# Nanobody mutations against a bacterial pyrophosphokinase

The target was bacterial 2-amino-4-hydroxy-6-hydroxymethyldihydropteridine pyrophosphokinase.

Target sequence: MKMKNRAILSLGSNLGDRLMNLHTAMKLLTADTGELTINSSVYETEPWGLKEQPDFLNMVVGIETELSPQQLLSEIKYIEDELLREKSIRWGSRSIDIDILFFNDLVINSDILTIPHPEIANRRFVLVPLAEIFPDLIHPVLKKPVNSLLVNCSDPSEVKLFEQQKIIV

Starting nanobody, numbered sequentially: QVQLVESGGGLVQPGGSLRLSCVASGFTLRYSVMNWFRQAPGKEREFVAGVFFLADLIYYADSVKGRFTVSRDDAKNTVYLQMNSLKPEDTGVYYCKRNGNGGFPPLWGQGTQVTVSS

Folding the sequences together gives this model.
């Protein structure tokens, strides 16, 4: 009997055809890791730092998977490598960046994997799309719903709509 | 039961104004991304305006910026679309939409007709 797990992932891209990269990543996730159950709108944010970088497109997706957290991480790394191979690399730029935000209600703190993702509460570009599709989700460590984390987030970064939600499922 | 009900449409002359309402039942609007879309005959639905209250985000399509204003009344669980300086091109059925969340699909209202004609 195989367990079904809920994983919530952040996807980001600031290199090449950013929207195509996000859509391709979702397609590969569906093929390799499980069923895409929901996706957010796509949002645009300006990158932080001293160097000029393209603006990021970011989104959050929910998947249902039979993979373990470690197996899911391995498939994510494979997908990132596939999309990287097709693009030139700049300092700080990425074809695709996929992070595990949550995996069920698990708390994992190991050398290779931290779940929930440690920066969720500090990043508006994560919290805005996350709150769009999982506003009532309780953070298993902070014990607060995502909507509260967004309201209390001190990150001043501007996050603006790029593409309205297109539900793939 | 979860639903959205639009009202306030009608026939108006060019340059006129209308205020559309979208009343939500069975969920709290404050936590949702709420949008207005419109559909002219023979055309695809197009985005008009939206709000994500928790993120302090309000969005407008370029074709309506400066003429339309989105607002919310949390006590009435209602989203409004104030439409000013209406043009014949604004004619269509206006839909209120809640974006999908938490395993729930997007929720659409039934629509309200807006006709801008002399």

All structures and effects reported here came from computational predictions, not measurements.

## Asn99→Phe and Gly100→Pro

Against the starting design, our baseline, Asn99→Phe with Gly100→Pro in CDR3 lost heavily on predicted affinity. Asn99 had hydrogen-bonded to the target's Glu132, and Gly100's backbone to its Gln165. Phenylalanine adds bulk and proline constrains the backbone, so either might have disrupted this loop. No reliable complex emerged.

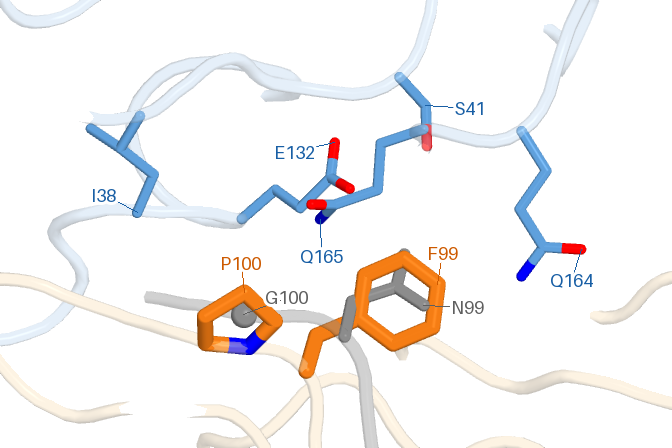
Asn99→Phe and Gly100→Pro near Glu132 and Gln165, with old side chains gray, new ones orange and target residues blue. These views use one predicted model apiece and draw its polar contacts as dashes; the text goes by what most predictions agree on, which may be fewer bonds.

## Val33→Leu and Phe52→Ile

Val33→Leu in CDR1 with Phe52→Ile in CDR2 was predicted to weaken binding sharply. Both original residues had touched the target's Glu132, and Phe52 also covered its Val128 and Ala131. Losing that broad ring may have hurt, but the model could not place this candidate confidently.

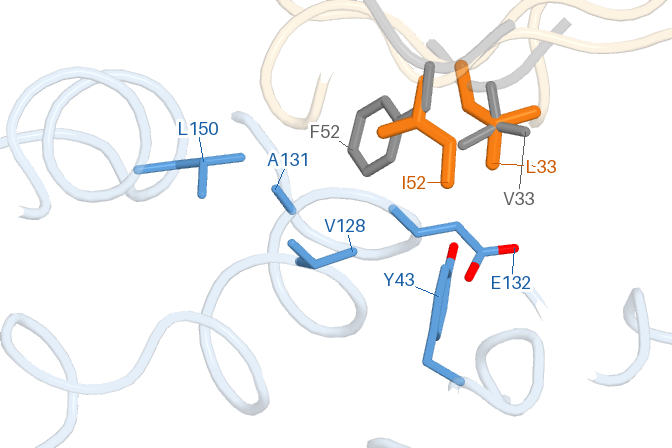
Phe52→Ile and Val33→Leu near the target's Val128, Ala131 and Glu132.

## Asn101→Asp

Asn101→Asp in CDR3 lowered predicted affinity from the baseline. Both side chains rested on the target's Ile133, so the likely cost was chemical: a negative charge beside a hydrophobic residue and near the target's acidic Glu132.

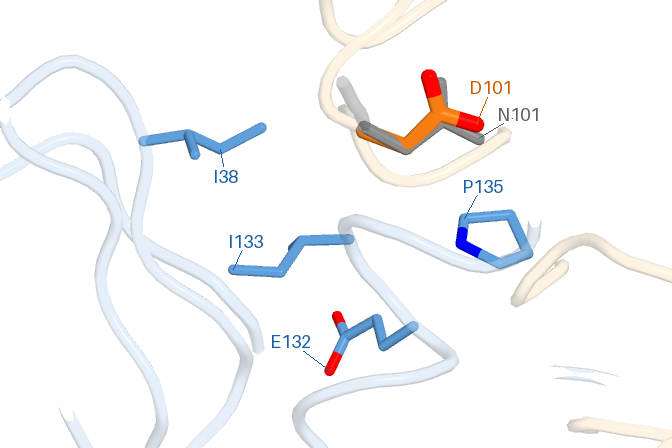
Asn101→Asp beside the target's Glu132 and Ile133.

## Val33→Ile

For Val33→Ile, the computed change in binding was a decrease. Isoleucine still touched the target's Glu132, but the nanobody's Asn99 lost its hydrogen bond to that residue and its contact with the target's Gln165. CDR3's Pro106 also left the target's Ile167. One extra carbon apparently sufficed to unsettle the neighboring loop.

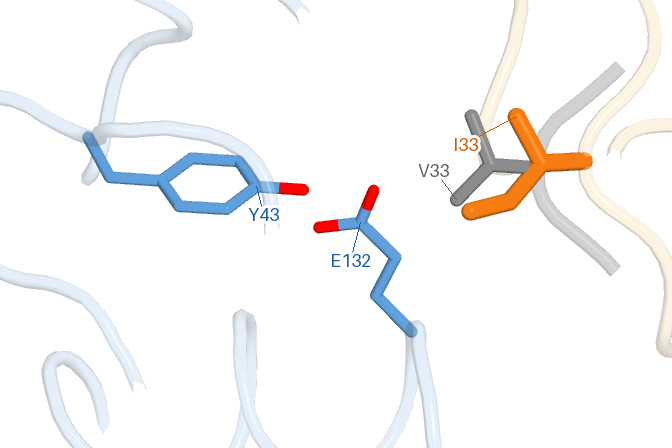
Val33→Ile near the target's Tyr43 and Glu132.

## Tyr31→Leu and Ala55→Thr

The affinity predicted for Tyr31→Leu in CDR1 with Ala55→Thr in CDR2 trailed the baseline by far. Tyr31 had leaned on the target's Asn147, while Ala55 touched its Val128 and made a backbone hydrogen bond to its Arg124. Branched threonine may have crowded that spot, though no trustworthy structure was available to check.

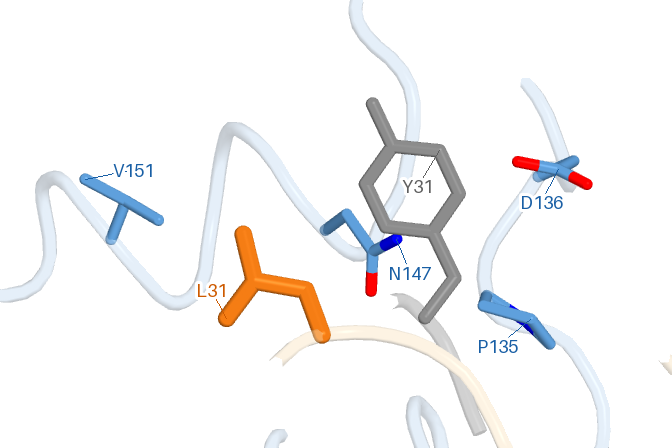
Tyr31→Leu near the target's Pro135 and Asn147.

## Leu57→Ile

Leu57→Ile in CDR2 came out about equivalent to the baseline in predicted binding. Leucine had only grazed the target, whereas isoleucine settled against its Tyr43 and Val159. The loss of Pro106's contact with the target's Ile167 may have offset this. The starting design remained the baseline.

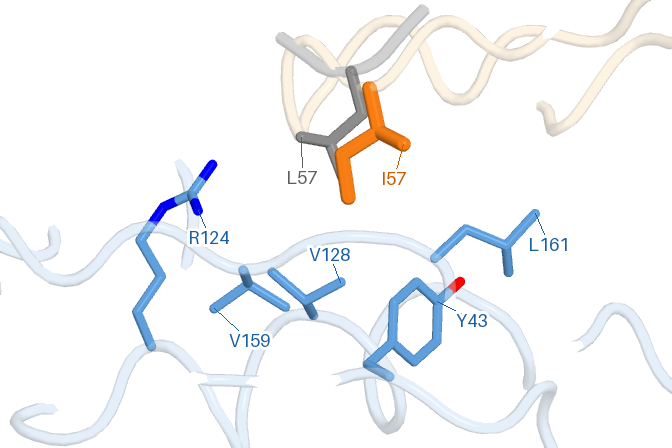
Leu57→Ile near the target's Tyr43 and Val159.

## Tyr31→Asn and Tyr59→Ser

Against the baseline, Tyr31→Asn with Tyr59→Ser in CDR2 won on predicted affinity. Asn31 merely brushed the target's Pro135 and Asn147, and Ser59 kept tyrosine's contact with its Leu161. These contacts did not explain the gain, though neither ring appeared necessary. Both mutations entered the baseline.

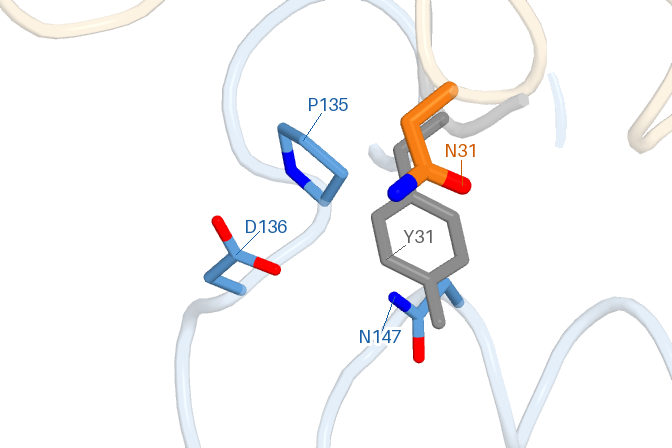
Tyr31→Asn near the target's Pro135 and Asn147.

## Val33→Tyr and Leu54→His

In our screen, Val33→Tyr with Leu54→His in CDR2 was predicted to weaken binding severely. Leu54 had lain against the target's Asn147, Leu150 and Val151, a largely hydrophobic patch that may suit polar histidine poorly. Tyrosine also added bulk where even isoleucine had hurt. The candidate's placement was too uncertain to interpret.

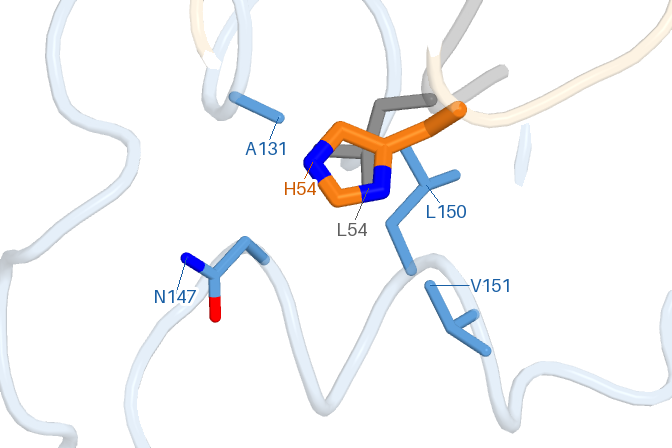
Leu54→His, overlaid on the earlier design's pose, near the target's Asn147, Leu150 and Val151.

## Asn101→Ile

Asn101→Ile raised predicted affinity above the baseline. The contact with the target's Ile133 persisted, now between two hydrocarbon side chains. That match seemingly outweighed a lost hydrogen bond between the nanobody's Asn35 and the target's Gln164. Ile101 was carried forward.

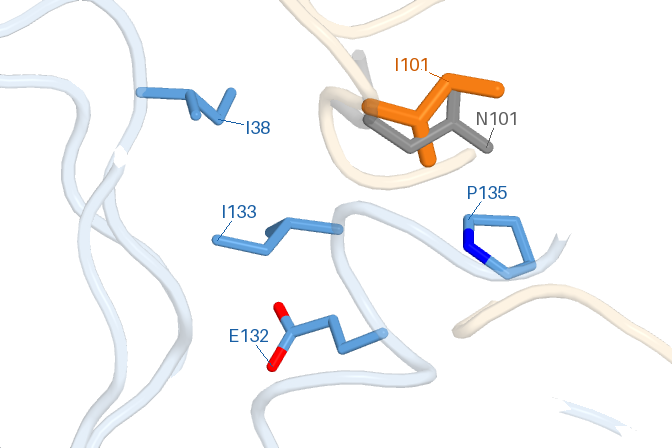
Asn101→Ile beside the target's Ile133 and Pro135.

## Leu54→Ile and Gly100→His

With Leu54→Ile and Gly100→His, computed binding decreased. His100 kept the backbone hydrogen bond to the target's Gln165 and reached its Ile38. However, Ile54 lost the target's Val151, and Ile101 slid from the target's Ile133 to its Pro135. Either loss could have been responsible.

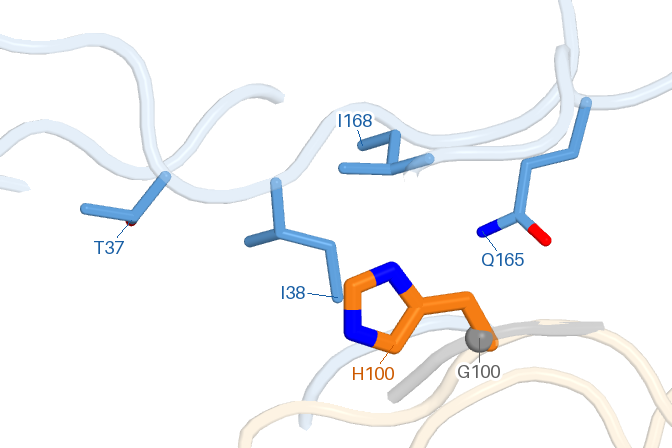
Gly100→His near the target's Ile38 and Gln165.

## Ser32→Tyr and Gly102→Val

The predicted affinity of Ser32→Tyr in CDR1 with Gly102→Val in CDR3 exceeded the baseline's. Serine had made no lasting contact, but Tyr32 met the target's Pro135. Val102 preserved glycine's backbone-to-backbone hydrogen bond with the target's Ile133 and added packing against its Phe134. Both plausibly helped by covering nonpolar surface, and both were kept.

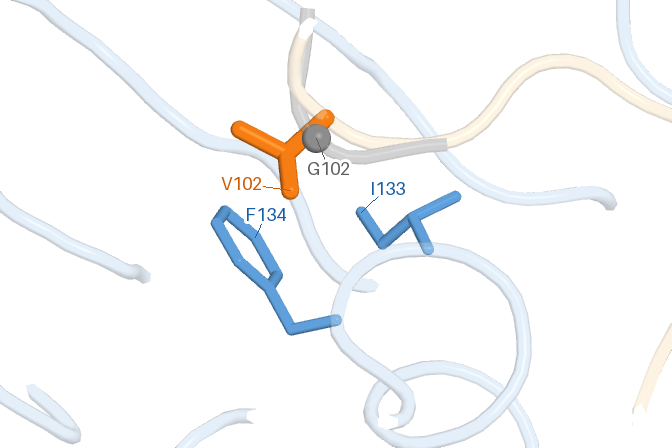
Gly102→Val beside the target's Ile133 and Phe134.

## Asn31→Asp and Asn99→Thr

Asn31→Asp with Asn99→Thr came out far worse than the baseline in predicted binding, with no dependable pose. Asn31 had scarcely touched the target, while Asn99 by now hydrogen-bonded to the target's Ser41 and Glu132. Either the new charge or threonine's branching could have interfered.

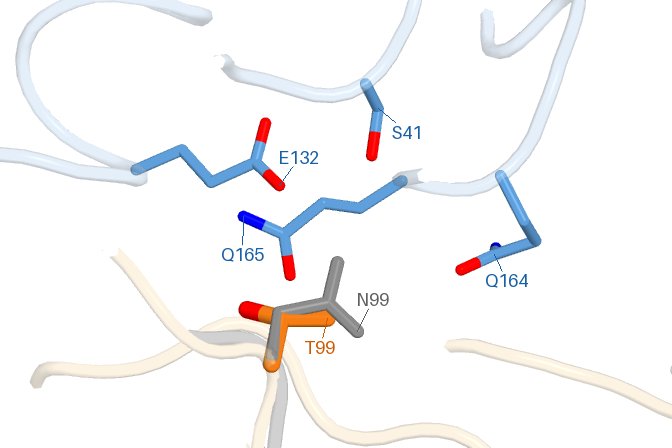
Asn99→Thr, overlaid on the earlier design's pose, near the target's Ser41 and Glu132.

## Leu57→Ile and Gly100→His

Leu57→Ile with Gly100→His roughly tied the baseline on predicted affinity and was not kept. Ile57 extended leucine's contact with the target's Tyr43 to its Val128 and Val159. His100 again reached the target's Ile38, while Asn99 lost its bond to the target's Ser41. Histidine's apparent tolerance here cast suspicion on Leu54→Ile in the earlier pairing.

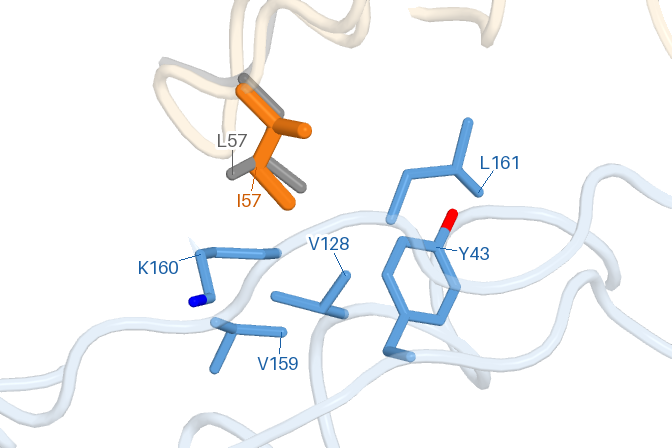
Leu57→Ile near the target's Tyr43, Val128 and Val159.

## Leu54→Ile and Ile101→Asn

Leu54→Ile with Ile101→Asn was predicted to weaken binding greatly. Asn101 touched the target's Ile133 and Pro135 as isoleucine had, but with a polar amide, reversing an earlier gain. Ile54 picked up the target's Val151 while neighboring Phe52 lost the target's Leu150, so both mutations may have contributed.

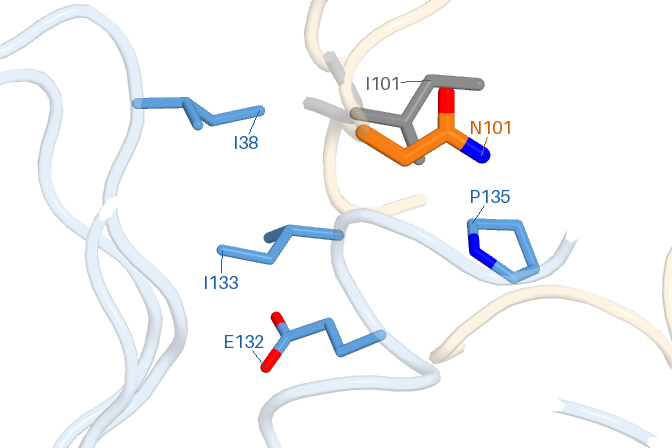
Ile101→Asn beside the target's Ile133 and Pro135.

## Leu57→Ile and Val102→Trp

Leu57→Ile with Val102→Trp lifted predicted affinity above the baseline. Trp102 retained the backbone bond to the target's Ile133 and the contact with its Phe134. Its large ring system also spread across the target's strands, meeting Arg6, Thr37, Ile38, Gly62, Ile63 and Glu64.

Ile57 again lay against the target's Tyr43, Val128 and Val159. Since that mutation had been neutral alone, tryptophan probably supplied most of the gain. Both joined the baseline.

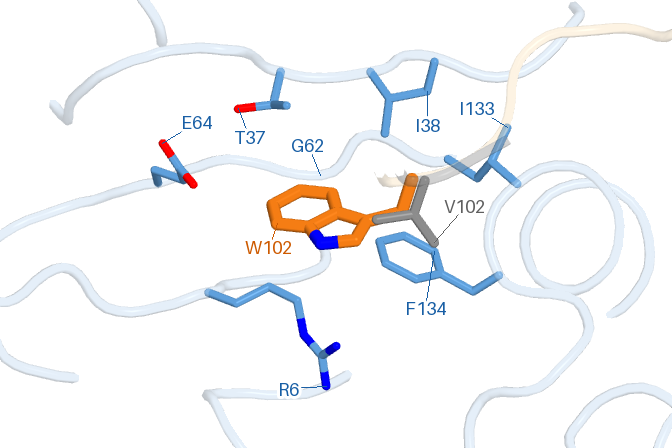
Val102→Trp among the target's Arg6, Thr37, Ile38, Gly62, Glu64 and Phe134.

## Ile101→Asn and Trp102→Val

For Ile101→Asn with Trp102→Val, the computed change was a steep drop in binding. Valine kept hold of the target's Ile133 and Phe134 but could not reach the strands, and asparagine put a polar group back against the target's Ile133 and Pro135. The surviving backbone bond apparently could not make up for the reduced hydrophobic contact.

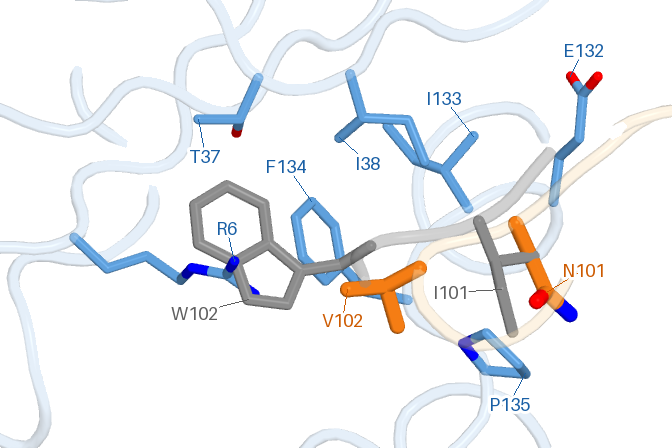
Trp102→Val and Ile101→Asn near the target's Ile38, Ile133, Phe134 and Pro135.

## Tyr32→Val and Trp102→Leu

The affinity expected from Tyr32→Val with Trp102→Leu fell far short of the baseline. Val32 lost tyrosine's contact with the target's Pro135. Leu102 kept the target's Ile133 and Phe134 but gave up the strands. Both replacements were hydrophobic, suggesting that size and shape also mattered, though their costs could not be separated.

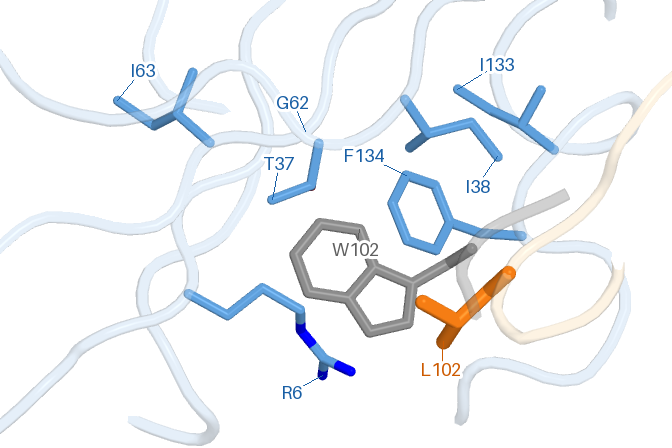
Trp102→Leu near the target's Arg6, Ile38, Ile133 and Phe134.

## Ser59→Ala and Asn99→Ala

Ser59→Ala with Asn99→Ala came out about level with the baseline in predicted binding and was not adopted. Ala59 still touched the target's Leu161. Ala99 gave up the hydrogen bonds to the target's Ser41 and Glu132, only skimming the surface. Those bonds may have been worth little, so the earlier losses with phenylalanine and threonine could have reflected shape or their partner mutations.

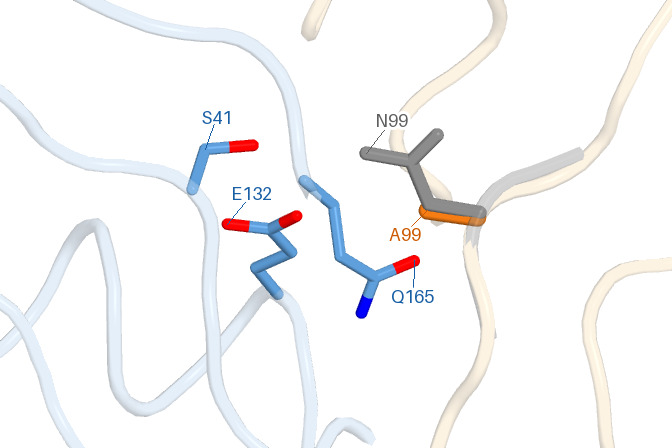
Asn99→Ala near the target's Ser41, Glu132 and Gln165.

## The final design

The best design was the candidate that introduced Leu57→Ile with Val102→Trp. Relative to the start, it carried Tyr31→Asn, Ser32→Tyr, Leu57→Ile, Tyr59→Ser, Asn101→Ile and Gly102→Trp. Its predicted binding was far stronger, and its interface was modelled with confidence.

Final sequence: QVQLVESGGGLVQPGGSLRLSCVASGFTLRNYVMNWFRQAPGKEREFVAGVFFLADIISYADSVKGRFTVSRDDAKNTVYLQMNSLKPEDTGVYYCKRNGIWGFPPLWGQGTQVTVSS

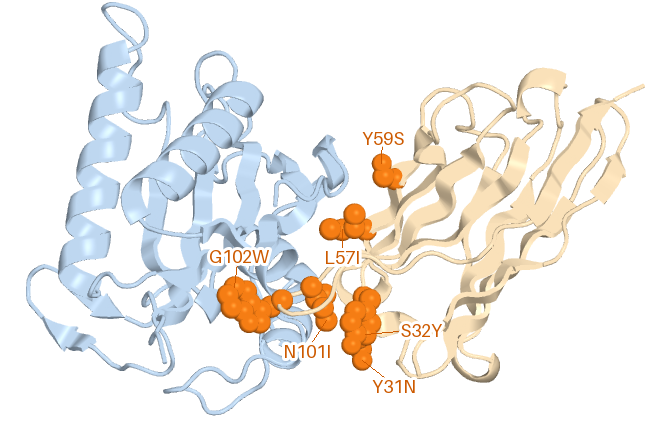
The final complex, with the target pale blue, the nanobody pale orange and side chains that differ from the start as orange spheres.

## What this target wants from a binder

The predictions favored hydrophobic coverage around the target's Ile133, Phe134 and Pro135. On the nanobody, that meant isoleucine at 101, probably tyrosine at 32, and tryptophan at 102, reaching the target's strands while its backbone bonded to Ile133.

The best design also kept Phe52 and Leu54 against the target's helices, with Ala55's backbone bonded to the target's Arg124, although these positions were never varied alone. Small residues sufficed at 59, position 57 took leucine or isoleucine, and Asn99's hydrogen bonds appeared dispensable.

The predictions argued against enlarging Val33 or placing asparagine or aspartate at 101. With less certainty, because the mutations came in pairs, they also discouraged shrinking Trp102, replacing Phe52 or Leu54, and putting bulky or branched residues at 99.